Mutating a minibinder against a J domain-containing protein

The target was a J domain-containing protein from Nitrospinota: MEQYFEILKLKPGASIEDVKRAYKAQVKVWHPDRFPSESPQLQKKAHEMFQKITAAYKKISDSHTTQKFSEASGWKGKSTRYTRASRKSTPPSEPHSQEPESVPGFATRVWPNGDKYEGQVFQDQMHGRGIFTSSQGYVYTGEFKYGKPHGLGKLVYDNGDHYEGGFINDMLHGKGKYHYANGDRYQGDFQNDLPHGQGVYILVNGNIYSGLWENGGLVS

Starting binder: MREGETRGEYNVRQSRKHQIVRALTFLIYDLYDAKEATGDDELAEELQEAIEALERIRDRVAAL

Here is the predicted structure of the unmutated complex.
């Protein structure tokens, strides 16, 4: 049983509600459709992880059905960690960062404006894999570091724009592919959310503009 | 979208709008965290006022 909790990034003894939440979040992160189609290695890894998390969830759920008649606990950790995070009355291990691979917890956070995060957390920040849903009409699925999109991810806007690729501190950065709502596409380098570096812009009619980009414009 | 705007100009303008909306979103979250962490009631009230103002600005920018 312990290995199945580990696959879901949970401690043994996590509540079934926490297990369900972790499973749903990891399915959304690892679903093959969340990875760039031009990266077969990532899609294969996502498929393998999807199978592993599904099997782990099933094993834990089957065990919970057997157990439920024997006890009734059930509520999961909430904001109390924030208040007990002020265990800073004795700040024992927070500066103890030489153990940065503490297993990330899992959380759902809803802000008063309706924004939502579902995914891994570290030190009460979005960190690891997760899904952020904005009330302003966008969804980010992918990696987070210290409260922000950072690493590989997918960003989808209600207007039909979407991006797959690298992020640094919530900005499109590095290699990526942007699909514009009008059907045009850009594939190449990004910096500060715009085409910047070598890249290819492909019009919906098939015409191509290739070269060096700066601040969203072709310069040579 | 706008009269006389090229395809590229429209795309840049949309990308800048998206950038501003996301940047304000994460600033607002940092302010919520600061508000909950402070023991200073006056600062917490000031942070709440700033959050509300930034949310209004974000909504207006998103609607452009």
């Amino acid at each position: 049983m312990e290995q199945y909790f580990e696959i879901l990034k949970l401690k043994p003894g996590a509540s079934i509600e926490d297990v369900k939440r972790a499973y749903k979040a990891q399915v959304k992160v690892w679903h093959p459709d969340r990875f760039p189609s031009e990266s077969p290695q990532l899609q294969k890894k996502a498929h393998e992880m999807f199978q592993k998390i599904t099997a782990a969830y099933k094993k834990i759920s089957d065990s919970h059905t057997t157990q439920k008649f024997s006890e009734a606990s059930g509520w999961k950790g909430k904001s109390t960690r924030y208040t007990r995070a002020s265990r800073k009355s004795t700040p024992p291990s927070e500066p103890h960062s030489q153990e940065p691979e503490s297993v990330p917890g899992f959380a759902t956070r809803v802000w008063p404006n309706g924004d939502k995060y579902e995914g891994q957390v570290f030190q009460d920040q979005m960190h690891g894999r997760g899904i952020f849903t904005s009330s302003q009409g966008y969804v980010y699925t992918g990696e987070f570091k210290y409260g922000k999109p950072h690493g590989l991810g997918k960003l989808v806007y209600d207007n039909g724009d979407h991006y797959e690729g690298g992020f640094i501190n919530d900005m499109l950065h590095g290699k990526g592919k942007y699909h514009y709502a009008n059907g045009d596409r850009y594939q190449g380098d990004f910096q500060n959310d715009l085409p910047h570096g070598q890249g290819v812009y492909i019009l919906v009619n098939g015409n191509i503009y290739s070269g060096l980009w700066e601040n969203g414009g072709l310069v040579s | 979208m706008r009269e006389g705007e090229t395809r590229g100009e429209y795309n840049v303008r949309q990308s800048r709008k998206h950038q501003i909306v996301r940047a304000l979103t994460f600033l607002i979250y940092d302010l919520y965290d600061a508000k909950e962490a402070t023991g200073d009631d006056e600062l917490a009230e000031e942070l709440q006022e700033a959050i509300e103002a930034l949310e209004r600005i974000r909504d207006r920018v998103a609607a452009l």

All structures and binding outcomes here were computed predictions, not measurements.

1. Relative to the starting design, Q14Y+R16S+D33S made a poorer predicted binder. On the binder's first helix, Y14 settled against target L194, S16 lost touch with it, and S33 gave up a salt bridge to target R109. The binder shifted, separating its R7 from target D184 and its N11 from target Y180 and Y201. These losses may have outweighed the new aromatic contact.

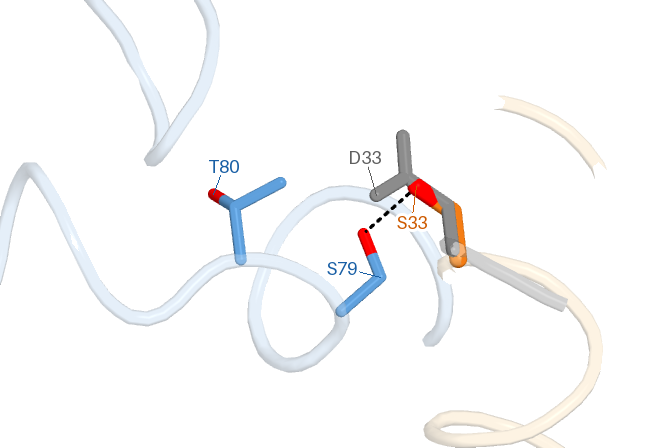
D33S near target S79 and T80, with the old side chain gray, the new one orange and target residues blue. In every panel, a dashed line is a polar contact in that particular model; the text goes by what most predictions agree on, which may be fewer bonds.

2. T25S was predicted to strengthen binding and became the current lead. The threonine had rested against target F132, whereas serine only grazed target D115 and Y138. Removing a methyl group may have let the first helix seat more comfortably, though the contacts showed no obvious gain.

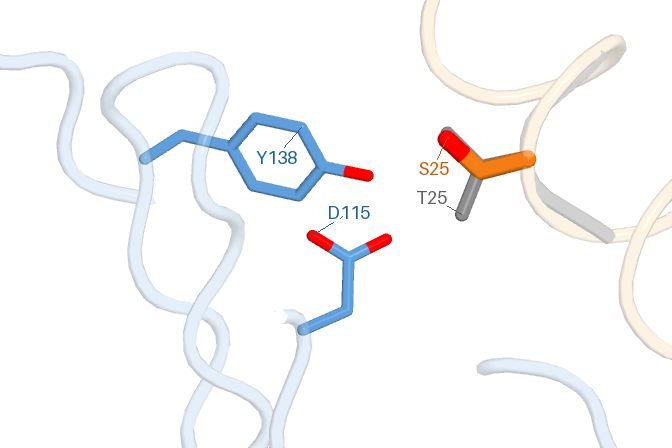
T25S with target D115 and Y138.

3. Once H18I+D33W+D41N was introduced, the modelled interaction weakened greatly, and the binder could not be placed reliably. Isoleucine could not reproduce H18's hydrogen bond to target D161, nor tryptophan D33's salt bridge to target R109. Either loss could have mattered, while D41, on the binder's second helix, had held no consistent contact.

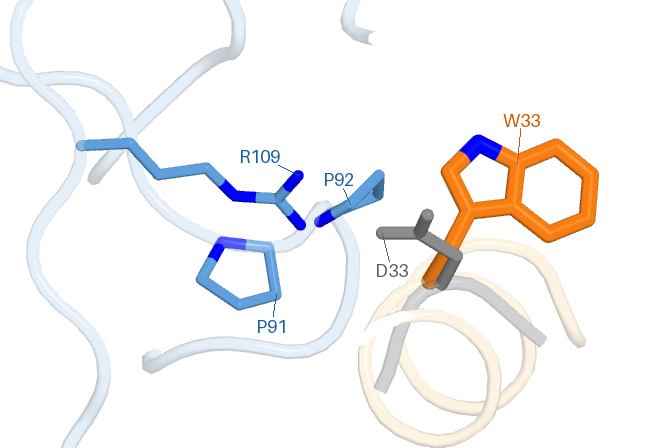
D33W with target P91, P92 and R109.

4. As a variant of the current lead, R22L+D33T was a far weaker predicted binder, with an uncertain binding mode. Binder R22 had lain against target Y138 and L155, hydrogen-bonded to Y157 and the D170 backbone, and formed salt bridges with D170 and D193. Leucine offered none of that polar chemistry, a likely cause, although D33T also removed a salt bridge.

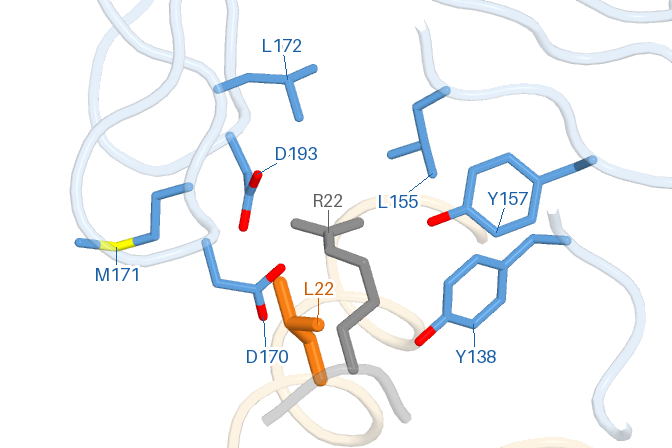
R22L with target Y138, L155, Y157, D170 and D193.

5. Relative to the current lead, Y32R+D41L made a much poorer predicted binder, without a dependable placement. Binder Y32 had leaned on target W111 and P112, rings well suited to an aromatic partner. A flexible, charged arginine probably fitted them badly, though D41L was not tested separately.

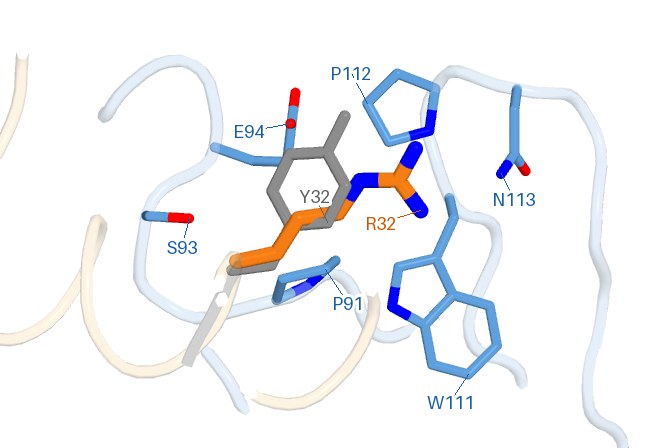
Y32R with target W111, P112 and N113.

6. N11M was predicted to weaken binding. Methionine kept the contact with target Y180 and spread over target P195, Y201, W213 and G216, but lost asparagine's hydrogen bond to Y201. This suggested that a polar group mattered more here than extra hydrophobic contact.

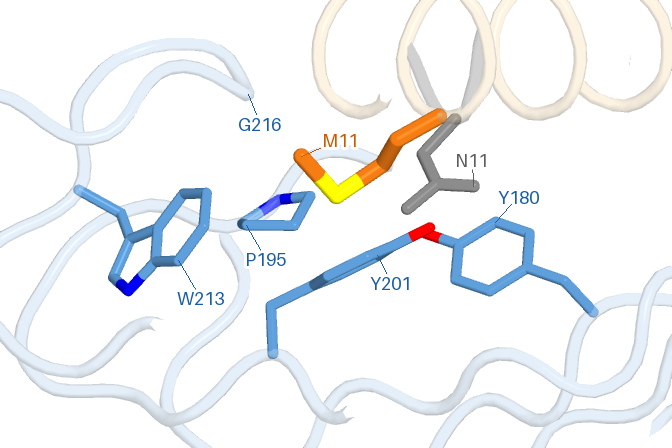
N11M with target Y180, P195, Y201, W213 and G216.

7. Once R22Y+E36M+A37K was introduced, the computed interaction weakened sharply, leaving no trustworthy arrangement. Binder E36 and A37 had made no lasting contacts, so suspicion fell on R22Y: a neutral ring could not replace the salt bridges to target D170 and D193.

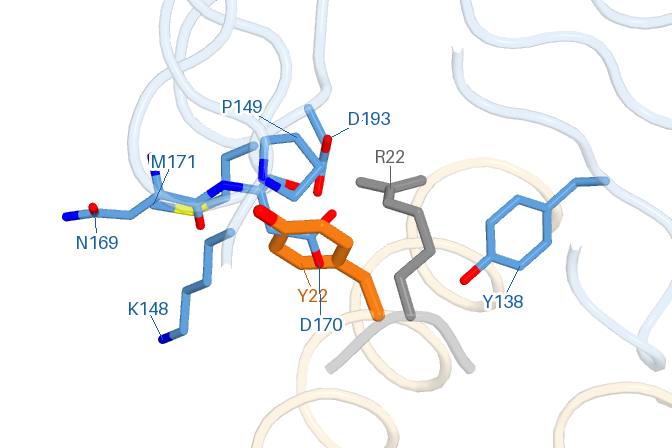
R22Y with target Y138, D170 and D193.

8. As a variant of the current lead, R7S+Q19A was a stronger predicted binder, and both mutations were kept. S7 replaced a salt bridge to target D184 with a hydrogen bond, and A19 still touched target D193 without glutamine's hydrogen bond. The shorter side chains may have let the helix resettle, since binder N11 gained a hydrogen bond to target D184.

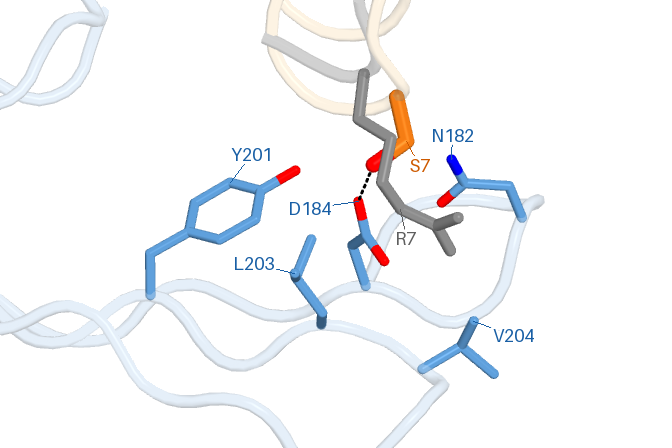
R7S with target N182, D184, Y201 and L203.

9. Relative to the current lead, D30G made a roughly equivalent predicted binder and was not adopted. Neither residue engaged the target steadily, and glycine's tendency to loosen helices carried no evident cost.

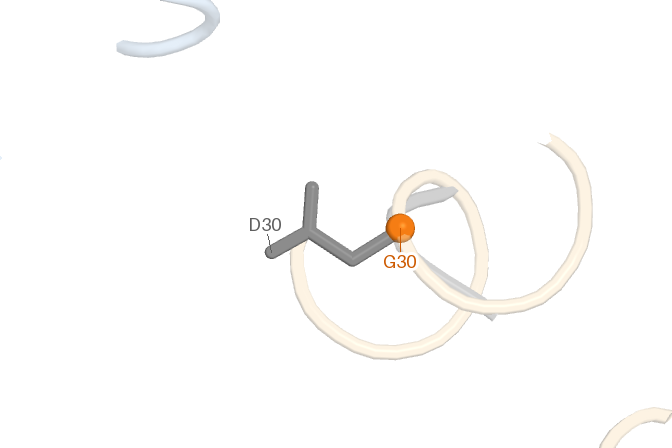
D30G, with no target residue close enough to draw.

10. D33Q+E55D+D59A was predicted to strengthen binding greatly and became the current lead. Q33 exchanged the salt bridge with target R109 for hydrogen bonds to R109 and the target's D124 backbone; an amide can donate hydrogen bonds as a carboxylate cannot. On the second helix, D55 and A59 gave up hydrogen bonds to target N113 and Q136, respectively. The binder shifted, its S25 meeting target F132 and hydrogen-bonding to target Y138. No single mutation could be credited.

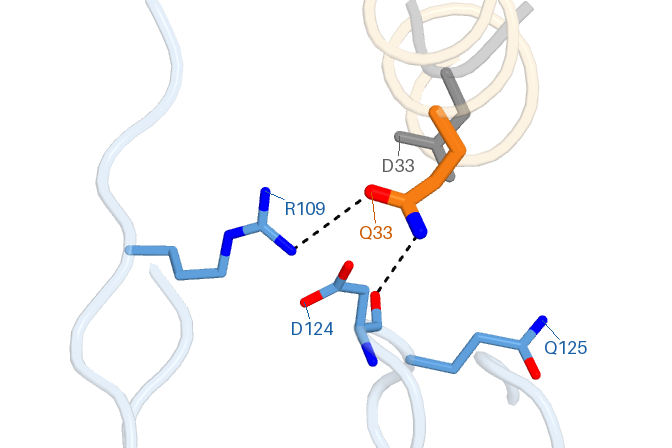
D33Q with target R109, D124 and Q125.

11. Once R22K+E36L+R58F was introduced, the modelled interaction weakened severely, and the binder's position became uncertain. K22 kept the charge but lacked arginine's broad hydrogen-bonding group. E36L removed a salt bridge that had by then formed with target R109, and R58F removed another with target D115, plus hydrogen bonds to target S134 and S135. All three could have contributed.

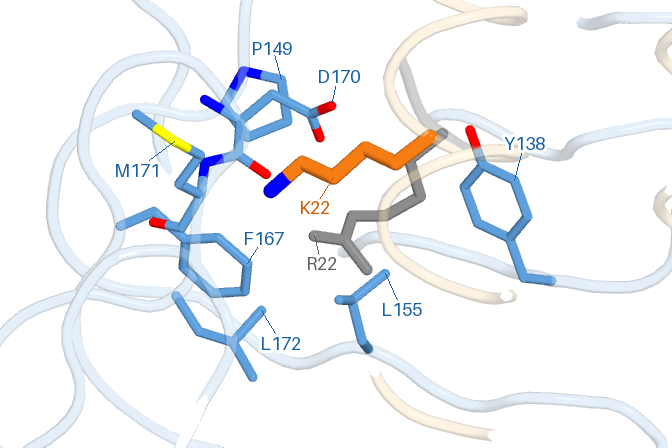
R22K with target Y138, L155 and D170.

12. As a variant of the current lead, H18S+A23H+A59T was a weaker predicted binder. H23 hydrogen-bonded to target D170 and D193, and T59 to target Q136. However, S18 lost the bond to target D161, and binder S7 and V12 slipped from target D184 and G216, which perhaps cost more.

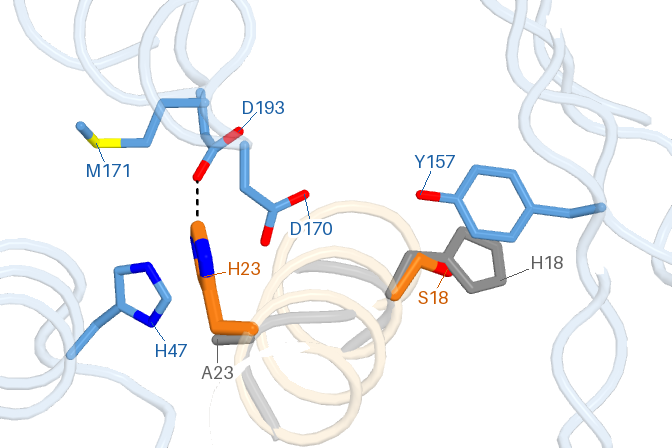
A23H and H18S with target Y157, D170, M171 and D193.

13. Relative to the current lead, S25E made a far poorer predicted binder. Glutamate kept the hydrogen bond to target Y138 and added one to target S134, but left F132 and brought a negative charge beside target D115. Repulsion, perhaps with crowding, was the likely reason.

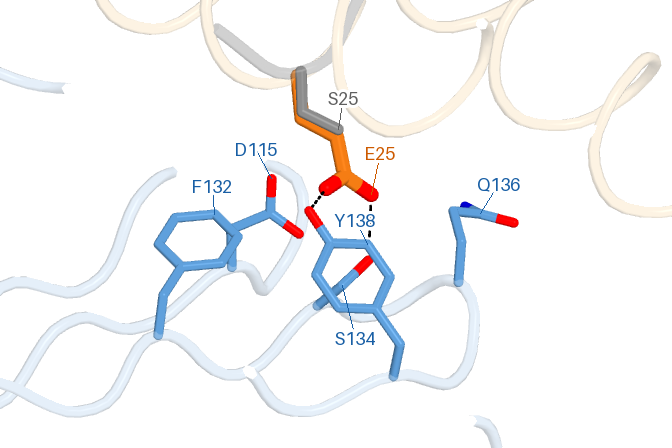
S25E with target D115, F132, S134 and Y138.

14. H18R+Y32E was predicted to weaken binding greatly. R18 looked well matched, with a salt bridge to target D161 and hydrogen bonds to target N159 and Y178. But E32 kept only target W111, losing P112, and binder N11 lost its bonds to target N182 and D184. The missing aromatic ring or the accompanying shift may have been responsible.

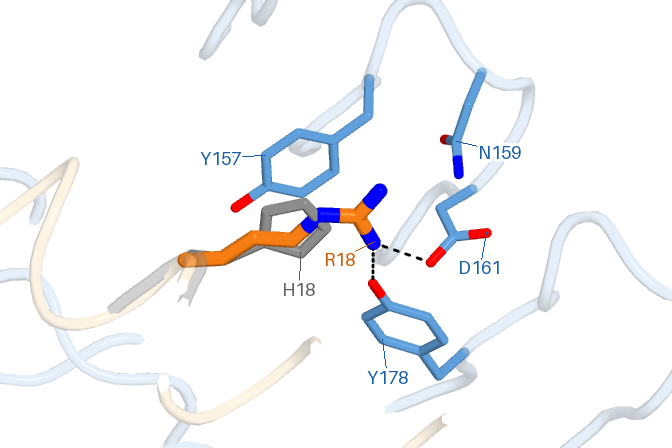
H18R with target Y157, N159, D161 and Y178.

15. Once S7H+H18V was introduced, the computed interaction became much weaker. H7 merely brushed target N182 and D184, where serine had hydrogen-bonded to D184. V18 still touched target Y157 but could not bond to D161. Losing these bonds to the target's aspartates plausibly explained the drop.

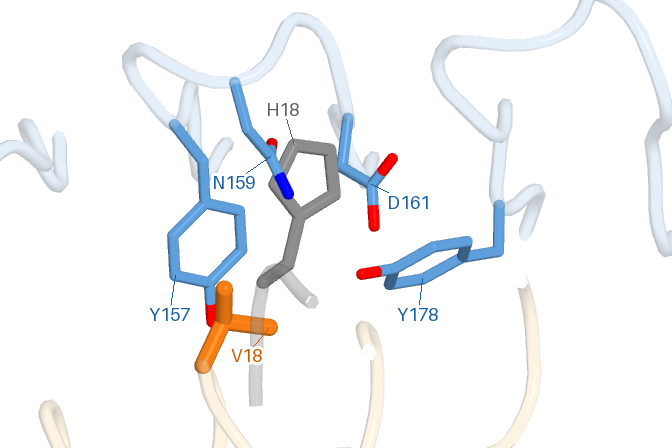
H18V with target Y157, N159, D161 and Y178.

16. As a variant of the current lead, A59H was a weaker predicted binder. Alanine had only skimmed target Q136, whereas histidine lay against it and formed a hydrogen bond. The binder shifted, but the contacts did not explain the decline.

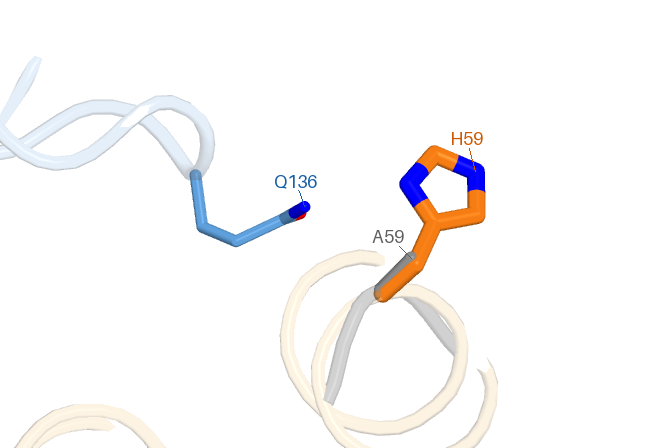
A59H with target Q136.

17. Relative to the current lead, F26Y+A59R made a similar predicted binder and was not kept. Y26 preserved the ring's contacts with target M126, F132, P149 and D170 and added a hydrogen bond to target Y138, while R59 rested on target Q136. Both may have been neutral, or their effects may have cancelled.

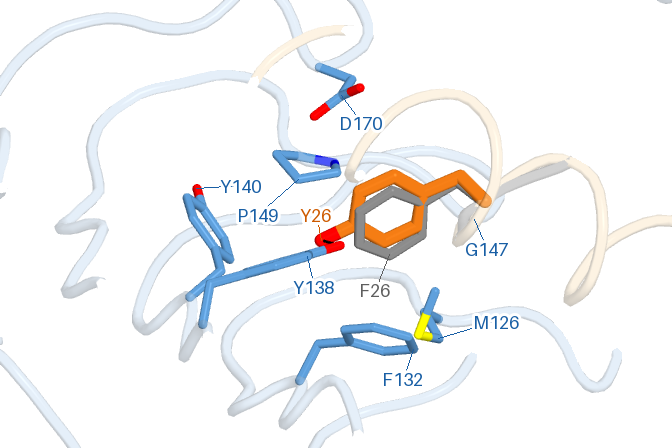
F26Y with target M126, F132, Y138, P149 and D170.

The best design came from trial 10, carried R7S+Q19A+T25S+D33Q+E55D+D59A, and was predicted to bind far better than the start: MREGETSGEYNVRQSRKHAIVRALSFLIYDLYQAKEATGDDELAEELQEAIEALDRIRARVAAL

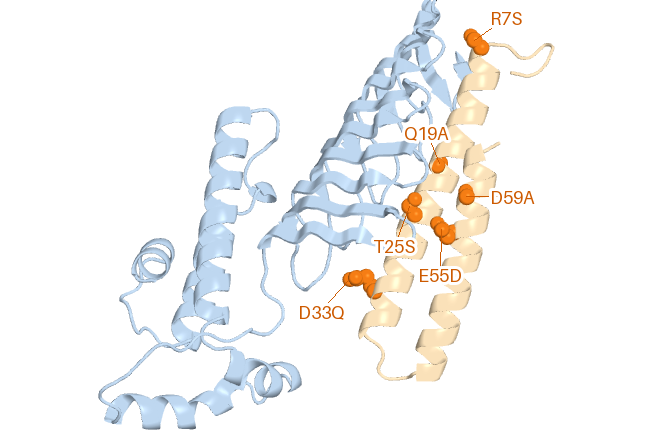
The final complex, with the target pale blue, the binder pale orange and mutated side chains as orange spheres.

The predictions favored an interface carried mainly by the binder's first helix. Its polar anchors were R22 at target D170 and D193, H18 at target Y157 and D161, and N11 at target D184 and Y201. Its aromatic residues covered hydrophobic surface: F26 (or tyrosine) on target M126, F132 and P149, and Y29 and Y32 around target W111. Binder Q33 and E36 paired with target R109, and the second helix supplied R58 for target D115.

They also favored a small, neutral side chain at binder position 25 and, tested together, small residues at 7 and 19. They disfavored glutamate at 25, methionine at 11 and histidine at 59. Every variant replacing binder H18, R22 or Y32 also fared worse, though always alongside other mutations. Preserving these anchors appeared to matter more than adding contacts.